Designing a minibinder against a hotdog fold thioesterase

The target is a hotdog fold thioesterase from Alphaproteobacteria: MSRMPSLAEVNAFFEEAFPGSGARPVITGMREDEAVARLEAGPQHLRPGNYVSGPTQMSLADTVTYVAIFTRIGITPMTVTTSLNMTFLRPLIADVVIAKASLLTLGRTLAVAEVEIRGEDSARPASHAVVTYAIPRKD

The starting binder is: DDDFEPKKAQMFAVSFSSEDELEKKLKELVKKANKAMPDQPLVVFIEPFGEGNGNAKPVNVVLPKNDTDPSKVDVKNLTIGRVMIYPPGY

Predicted complex (target, then binder):
């Protein structure tokens, strides 16, 4: 059963693993090596000027990368981020934020993904990240 | 847009699975961020995962540019989660 989990399974996993997250992102798309998350931005996600904050964008990038890894190896709660580098390309003002992760590589101990984050109605990404995860191995 | 000139603003993040791991990684990450983005303050944002941390709450502090000592960050009761470091304004 190392087949790709369903959207329902992944969203249920996040609800159990990270309770009390409030207005949390929903995973809305999965295919091999790719994941899409959707976030309805609320006051806790905004900074002055109604911009979606950097921490919100980073957290979303980390979450959607986690899911992209799940598409290849199943739900693996013990994978850990070793590096996340984000570049802010433009201010993000949006009621709904879309993040898409695409795996660039998946090895035995390391996964690397690219993430683009944009407003739902924007053609241009607001930020781009490269995210690296360590995959722990059982003996 | 034309009015937005992207700086190479970098945000660094790592996950941790123990308080000791967080302390070590926080020190290394602040050092890395200071090297990459000198002469500015650093926001340290720590987000706990799940209820494995008990009643732990997110940490959000600013380390001033003249005093980027990570030992001032209270990491007690943060046993699993993610730390993020980035310049203010993002």
């Amino acid at each position: 059963m190392s087949r790709m989990p369903s959207l329902a399974e992944v969203n249920a996993f996040f609800e159990e693993a990270f309770p009390g997250s409030g207005a949390r992102p929903v995973i809305t798309g999965m295919r091999e090596d790719e994941a899409v998350a959707r976030l309805e931005a609320g006051p806790q996600h905004l900074r002055p000027g109604n911009y979606v904050s950097g921490p919100t964008q980073m957290s979303l990038a980390d979450t959607v990368t986690y899911v992209a890894i799940f598409t290849r190896i199943g739900i693996t709660p013990m994978t850990v981020t070793t590096s996340l580098n984000m570049t802010f390309l433009r201010p993000l003002i949006a009621d709904v934020v879309i993040a898409k992760a695409s795996l660039l590589t998946l090895g035995r101990t390391l996964a690397v993904a690219e993430v683009e984050i944009r407003g739902e109605d924007s053609a241009r990404p607001a930020s781009h990240a490269v995210v690296t995860y360590a995959i722990p191995r059982k003996d | 847009d034309d009015d937005f000139e992207p700086k190479k603003a970098q945000m660094f993040a790592v996950s941790f699975s123990s308080e000791d791991e967080l302390e070590k990684k926080l020190k290394e990450l602040v050092k890395k961020a200071n090297k990459a983005m000198p002469d500015q303050p650093l926001v340290v944002f720590i987000e706990p995962f799940g209820e494995g941390n008990g009643n732990a709450k997110p940490v959000n502090v600013v380390l001033p540019k003249n005093d980027t000592d990570p030992s001032k960050v209270d990491v007690k009761n943060l046993t699993i989660g993610r730390v993020m470091i980035y310049p203010p304004g993002y």

All structures and changes in binding described here are computed predictions, not measurements.

What happens when the binder takes Ala9→Val, Phe12→Gly and Arg82→Lys? Ala9 and Phe12 graze the target's Leu84 to Met86 strand, while Arg82 hydrogen-bonds to target Ser59 and forms a salt bridge with Asp62. The variant ranks worse than the start and has no reliable pose. Glycine may loosen the binder's first strand, and lysine may not reproduce arginine's bonds.

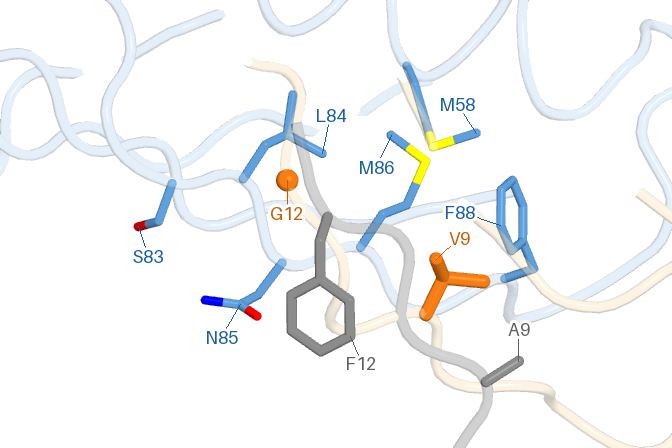
Ala9→Val and Phe12→Gly near target Leu84 to Met86, with old side chains gray, new ones orange and target residues blue. The close-ups each come from a single predicted structure, whose polar contacts are dashed; a bond that most other predictions lack is treated as absent in the text.

What about Phe12→Asn, Ser15→Gly and Phe49→Leu? Binder Phe12 and Ser15 brush that target strand, and Phe49 rests on target Phe18. This also scores below the start. No dependable pose emerges, perhaps because asparagine and glycine form strands poorly and leucine gives up an aromatic pairing.

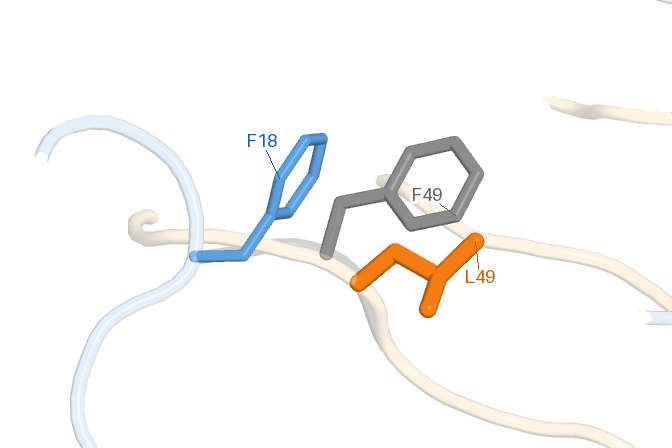
Phe49→Leu beside target Phe18.

How do Ala13→Ser and Glu51→Lys fare? Binder Ala13 lightly touches target Thr81 to Leu84, and Glu51, in a loop, lies against target Pro19. The modelled interaction gets much stronger, and both substitutions are carried forward. Ser13 hydrogen-bonds to target Asp62 and Thr82 and pairs with the Thr82 backbone, while Lys51 only skims target Glu16 and Pro19. The small hydroxyl plausibly fastens the two strands together, though neither substitution is tested alone.

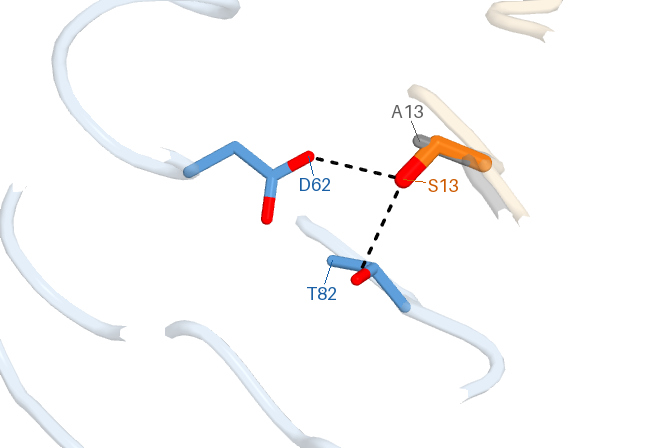
Ala13→Ser with target Asp62 and Thr82, the old binder laid onto the new pose.

What follows from Ala9→Glu, Glu47→Ile and Lys51→Phe? Binder Ala9 now pairs its backbone with target Met86, Glu47 leans on target Phe18, and Lys51 skims target Pro19. The result ranks far worse than the best design so far. It cannot be placed reliably, so the cause is unclear, though a charge at position 9 may suit its nonpolar surroundings poorly.

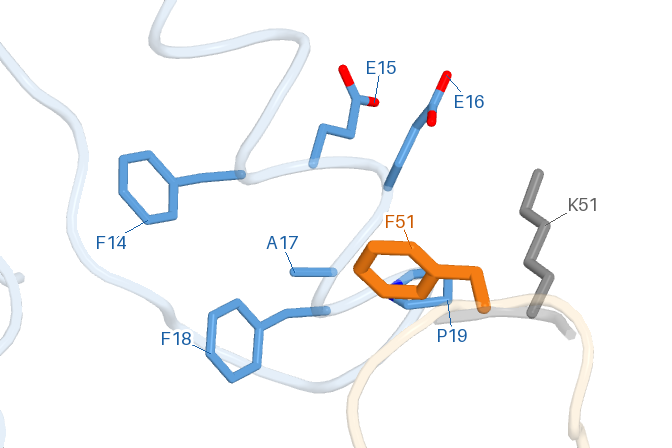
Lys51→Phe near target Glu16 to Pro19, laid onto the earlier pose.

And Ala9→Asn with Phe12→Met? Binder Ala9 bonds to the target's Met86 backbone, and Phe12 now rests on target Ser83. Predicted binding is about unchanged, and neither is kept. Asn9 retains the backbone bond and reaches target Met58, while Met12 only grazes target Thr82, so a gain and a loss may cancel.

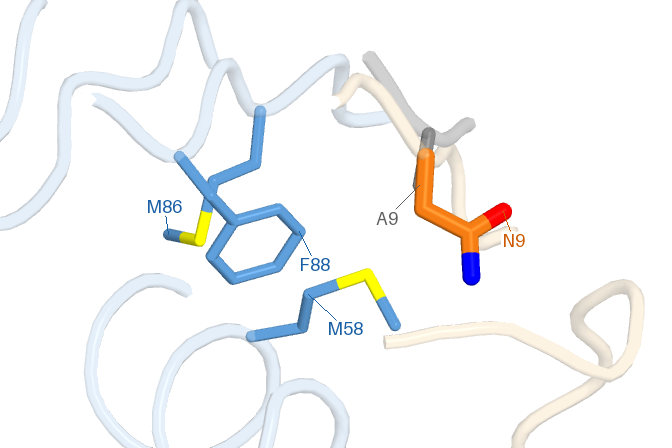
Ala9→Asn among target Met58, Met86 and Phe88.

What do Met11→Tyr and Tyr90→Glu do? Binder Met11 sits against target Met58 and Leu84. Binder Tyr90 touches target Phe88, and its backbone bonds to target Arg47 and Gly54. The pair is predicted to weaken binding greatly and leaves no trustworthy pose. Either could be responsible; one possibility is that glutamate is unwelcome beside the nonpolar Phe88.

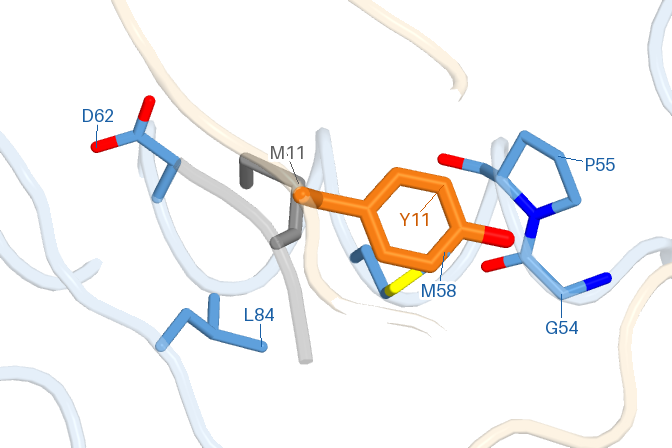
Met11→Tyr near target Met58, Asp62 and Leu84, laid onto the earlier pose.

How does the binder respond to Pro6→Ala and Lys51→Pro? Both loop residues make only glancing contact, Pro6 with target Thr87 to Leu89 and Lys51 with target Glu16 and Pro19. The variant ranks about level and is not adopted. The new residues are just as peripheral, which probably explains the tie.

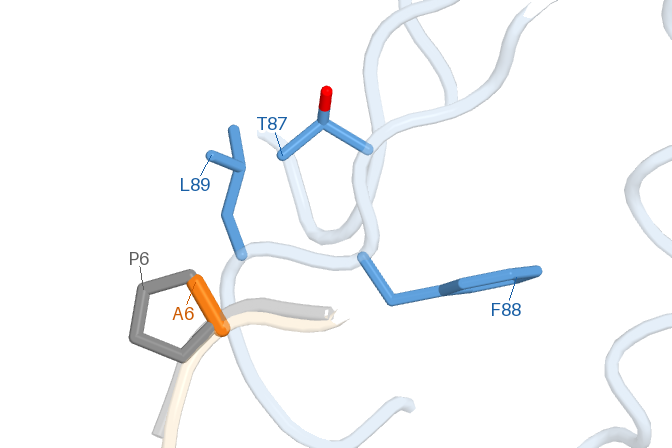
Pro6→Ala beside target Thr87, Phe88 and Leu89.

What comes of Lys7→Leu, Arg82→Glu and Tyr90→Ser? Binder Lys7 pairs with the target's Phe88 backbone, Arg82 holds target Ser59 and Asp62, and Tyr90 meets target Arg47, Gly54 and Phe88. The modelled interaction gets weaker. Leu7 adds packing against Phe88 and Ser90 touches Gly54, but Glu82 puts a negative charge near Asp62. Trading a salt bridge for repulsion is the likeliest cost.

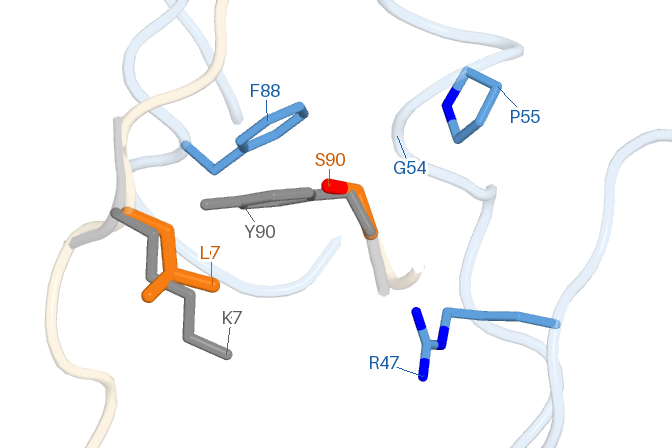
Tyr90→Ser and Lys7→Leu with target Arg47, Gly54 and Phe88.

What if Lys8→Gln, Met11→Tyr and Tyr90→Val come together? Binder Lys8 lies on target Thr87, Met11 on target Met58 and Leu84, and Tyr90 on target Phe88. This step scores above the best design so far, and all three are carried forward. Gln8 hydrogen-bonds to Thr87. Tyr11 keeps methionine's contacts, extends to target Ser59 and Thr82, and hydrogen-bonds to target Asp62, while Val90 fits against target Gly54 and Pro55. A ring tipped with a hydroxyl seems to suit this partly nonpolar, partly acidic site. Tyrosine's earlier poor showing may therefore reflect its partner Glu90, although no substitution here earns the credit alone.

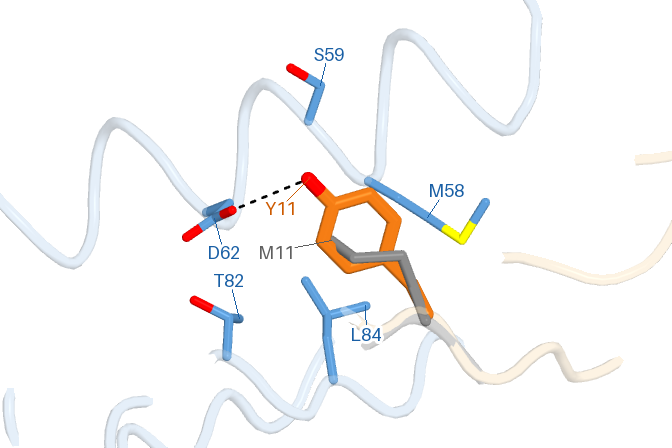
Met11→Tyr among target Met58, Ser59, Asp62, Thr82 and Leu84.

Where do Phe4→Tyr, Pro6→Tyr and Arg82→Tyr lead? Binder Phe4 nestles against target Phe88 to Pro91, Pro6 brushes target Thr87 and Phe88, and Arg82 bonds to target Ser59 and Asp62. The variant ranks far worse. Tyr4 keeps the packing and Tyr6 reaches target Leu89, but Tyr82 finds no lasting partner, and binder Tyr11 loses its bond to Asp62. Disruption of that polar network probably dominates.

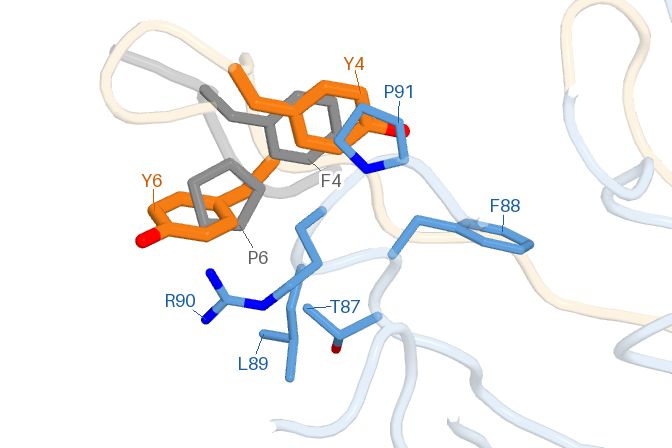
Phe4→Tyr and Pro6→Tyr along target Thr87 to Pro91.

What about Gln10→Glu, Gly50→Leu and Tyr86→Trp? Binder Gln10 and Gly50 sit loosely by target Asn85 and Pro19 respectively, and Tyr86 covers target Pro55 and Met58. The set is predicted to destabilize the complex. Glu10 settles on Asn85, Leu50 stays marginal and Trp86 covers the same patch, but binder Tyr11 and Arg82 lose their hydrogen bond and salt bridge to target Asp62. The larger ring may nudge them aside.

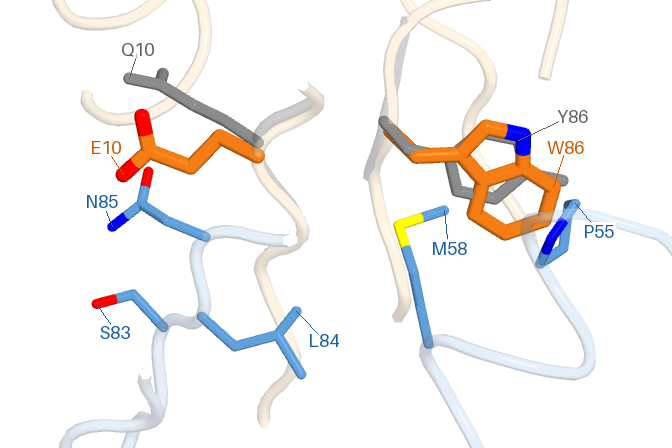
Tyr86→Trp and Gln10→Glu with target Pro55, Met58 and Asn85.

How do Tyr11→Trp, Met84→Arg and Tyr86→Met compare? Binder Tyr11 bonds to target Asp62, Met84 grazes target Ser59, and Tyr86 lies over target Pro55 and Met58. They score far below the best design so far. The pose shifts, binder Arg84 and Met86 make no stable contact, and Trp11 packs without bonding to Asp62. Binder Ser13 also loses its side-chain bonds, suggesting that the new shapes fit poorly against the target's helix.

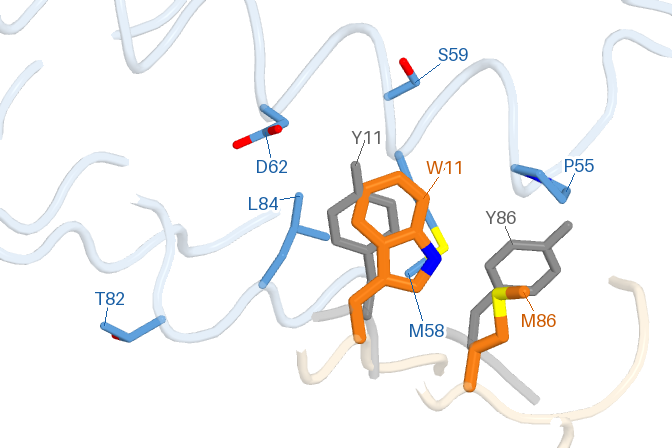
Tyr11→Trp and Tyr86→Met near target Pro55, Met58 and Asp62.

What is the effect of Lys7→Gln and Val90→Pro? Binder Lys7 pairs with target Phe88 near the like-charged Arg47, and Val90 rests on target Gly54 and Pro55. The modelled interaction gets much weaker. Both backbone bonds survive, but Pro90 packs against Phe88 instead. Losing valine's fit may outweigh any relief from repulsion, though the contacts hardly explain so large a drop.

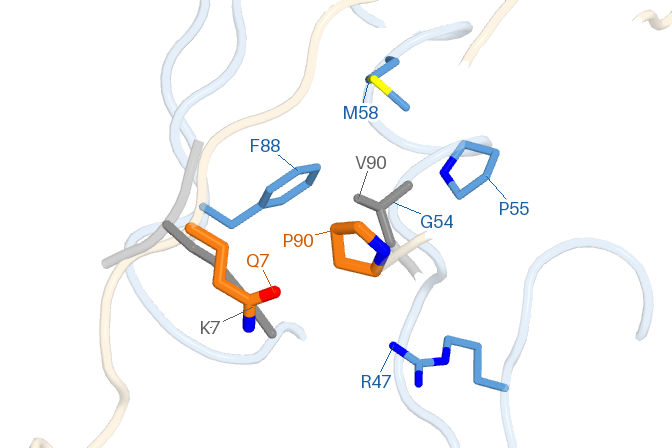
Val90→Pro and Lys7→Gln with target Arg47, Gly54, Pro55 and Phe88.

And Gln10→Val, Tyr11→Asp and Phe49→Arg? Binder Gln10 skims target Asn85, Tyr11 spans target Met58, Asp62 and Leu84, and Phe49 meets target Phe18. This step ranks far worse, with no convincing pose. Aspartate would presumably vacate the ring's space and repel Asp62, while arginine brings charge to an aromatic contact.

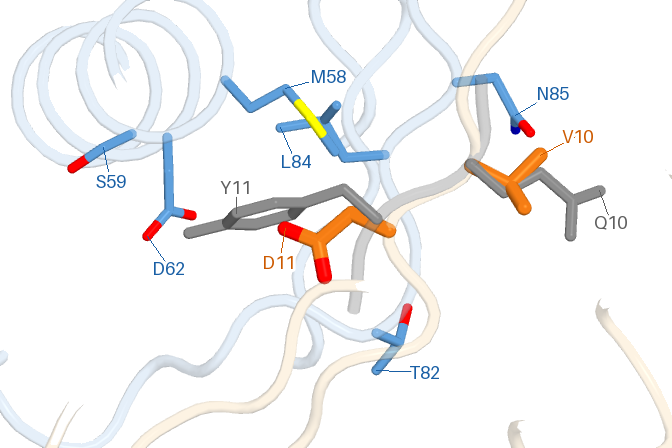
Tyr11→Asp and Gln10→Val near target Met58, Asp62 and Asn85.

What happens with Phe4→Val and Pro6→Glu? Binder Phe4 lies along target Phe88 to Pro91, while Pro6 just reaches target Thr87 and Phe88. Binding is predicted to weaken sharply. Glu6 touches Thr87, but Val4 loses its hold on the target, probably because it is too short to cover that loop.

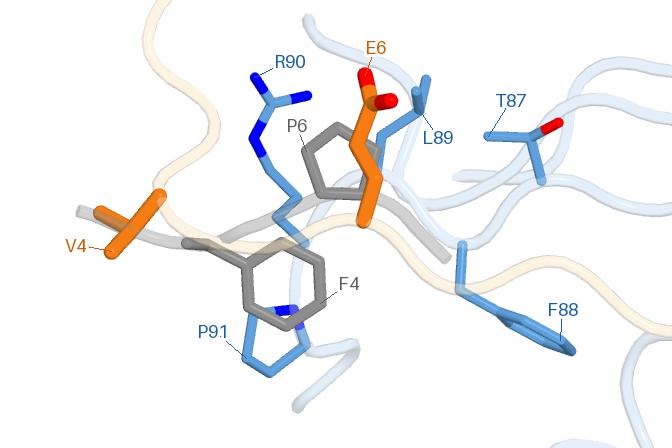
Phe4→Val and Pro6→Glu beside target Thr87 to Pro91.

How do Pro6→His and Arg82→Glu turn out? Binder Pro6 makes little contact with target Thr87 and Phe88, whereas Arg82 engages target Ser59 and Asp62. The variant scores below the best design so far. His6 packs against target Leu89 and bonds to its backbone, but Glu82 again faces Asp62, and the repulsion apparently outweighs that gain.

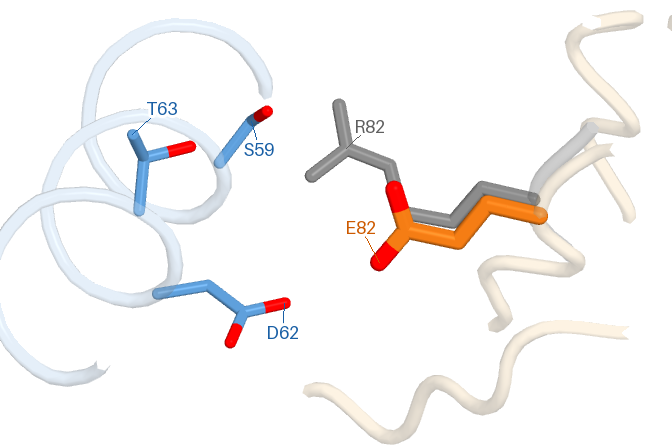
Arg82→Glu beside target Ser59, Asp62 and Thr63.

What do Lys7→Met and Tyr11→Lys bring? Binder Lys7 pairs with target Phe88, and Tyr11 fills the site around target Met58 and Asp62. They are predicted to destabilize the complex greatly. Met7 adds packing on Phe88, and Lys11 forms a salt bridge with Asp62, but binder Arg82 loses its own. Lysine seems merely to take over that partner while covering less surface than the ring.

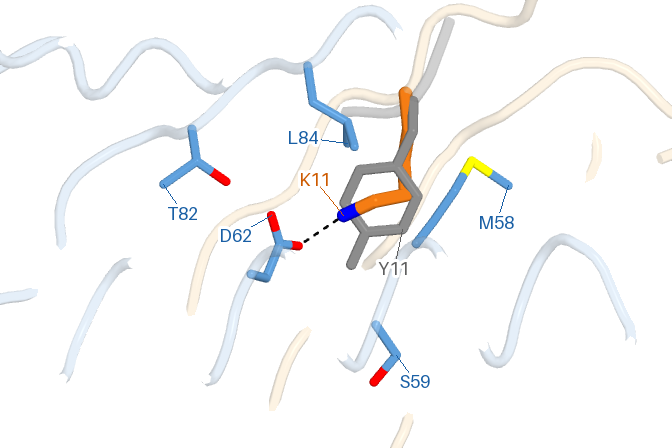
Tyr11→Lys among target Met58, Asp62 and Leu84.

What of Gln8→Glu and Lys51→Gln? Binder Gln8 hydrogen-bonds to target Thr87, and Lys51 grazes target Pro19. The pair ranks far worse. Glu8 still touches Thr87 but lacks the bond, and Gln51 makes no persistent contact. The lost amide and more negative charge may matter, though these modest contact changes leave the size of the drop unexplained.

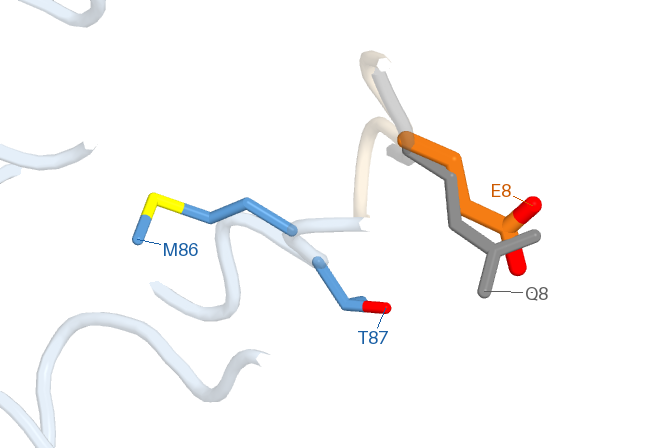
Gln8→Glu beside target Met86 and Thr87.

How do Lys7→Ile, Lys32→Arg and Phe49→Asn fare? Binder Lys7 pairs with target Phe88, Lys32 reaches from a helix to target Thr81, and Phe49 leans on target Phe18. The modelled interaction gets far weaker, and the binder's placement becomes uncertain. Removing the aromatic contact is a plausible cause, but the three effects cannot be separated.

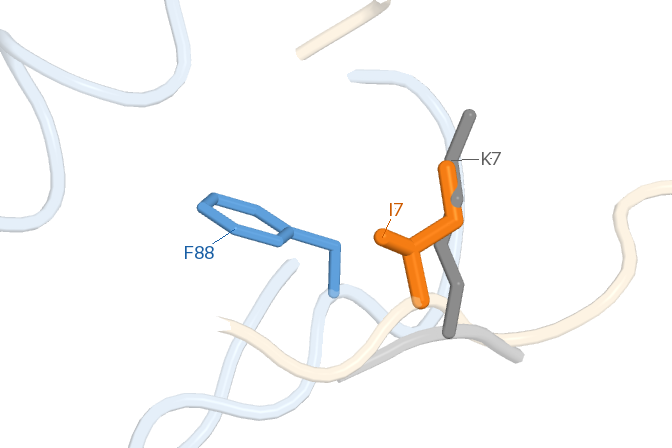
Lys7→Ile beside target Phe88.

The overall best design carries Lys8→Gln, Met11→Tyr, Ala13→Ser, Glu51→Lys and Tyr90→Val, ranks far better than the start, and has a confidently predicted interface: DDDFEPKQAQYFSVSFSSEDELEKKLKELVKKANKAMPDQPLVVFIEPFGKGNGNAKPVNVVLPKNDTDPSKVDVKNLTIGRVMIYPPGV

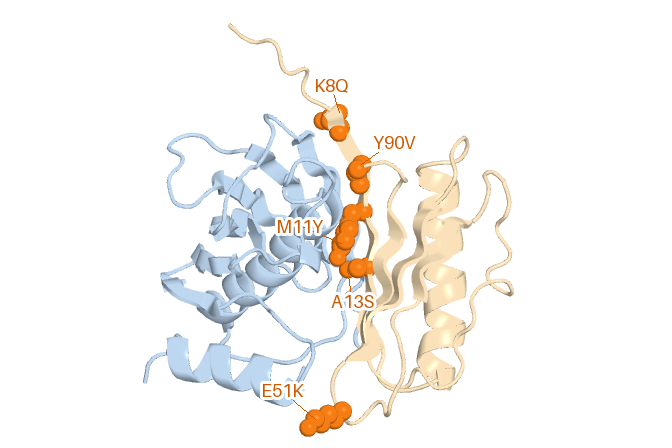
The final complex, with the target pale blue, the binder pale orange and side chains that differ from the start as orange spheres.

What does this target want from a binder? The predictions favor a strand whose backbone, at positions 7, 9, 11 and 13, pairs with target Phe88, Met86, Leu84 and Thr82. They favor surrounding target Asp62 with a tyrosine at binder position 11, a small hydroxyl at 13 and an arginine at 82. Aromatic rings at binder positions 4, 49 and 86 cover the target's Phe88 to Pro91 stretch, Phe18, and Pro55 with Met58, respectively. A neutral amide at 8 and a compact nonpolar residue at 90 appear to complete the fit.

Because substitutions always come in groups, the warnings are inferences. The predictions disfavor acidic residues at binder positions 8, 11, 82 and 90, removing the rings at 4, 11, 49 or 86, enlarging those at 11 or 86 to tryptophan, and putting glycine in the pairing strand.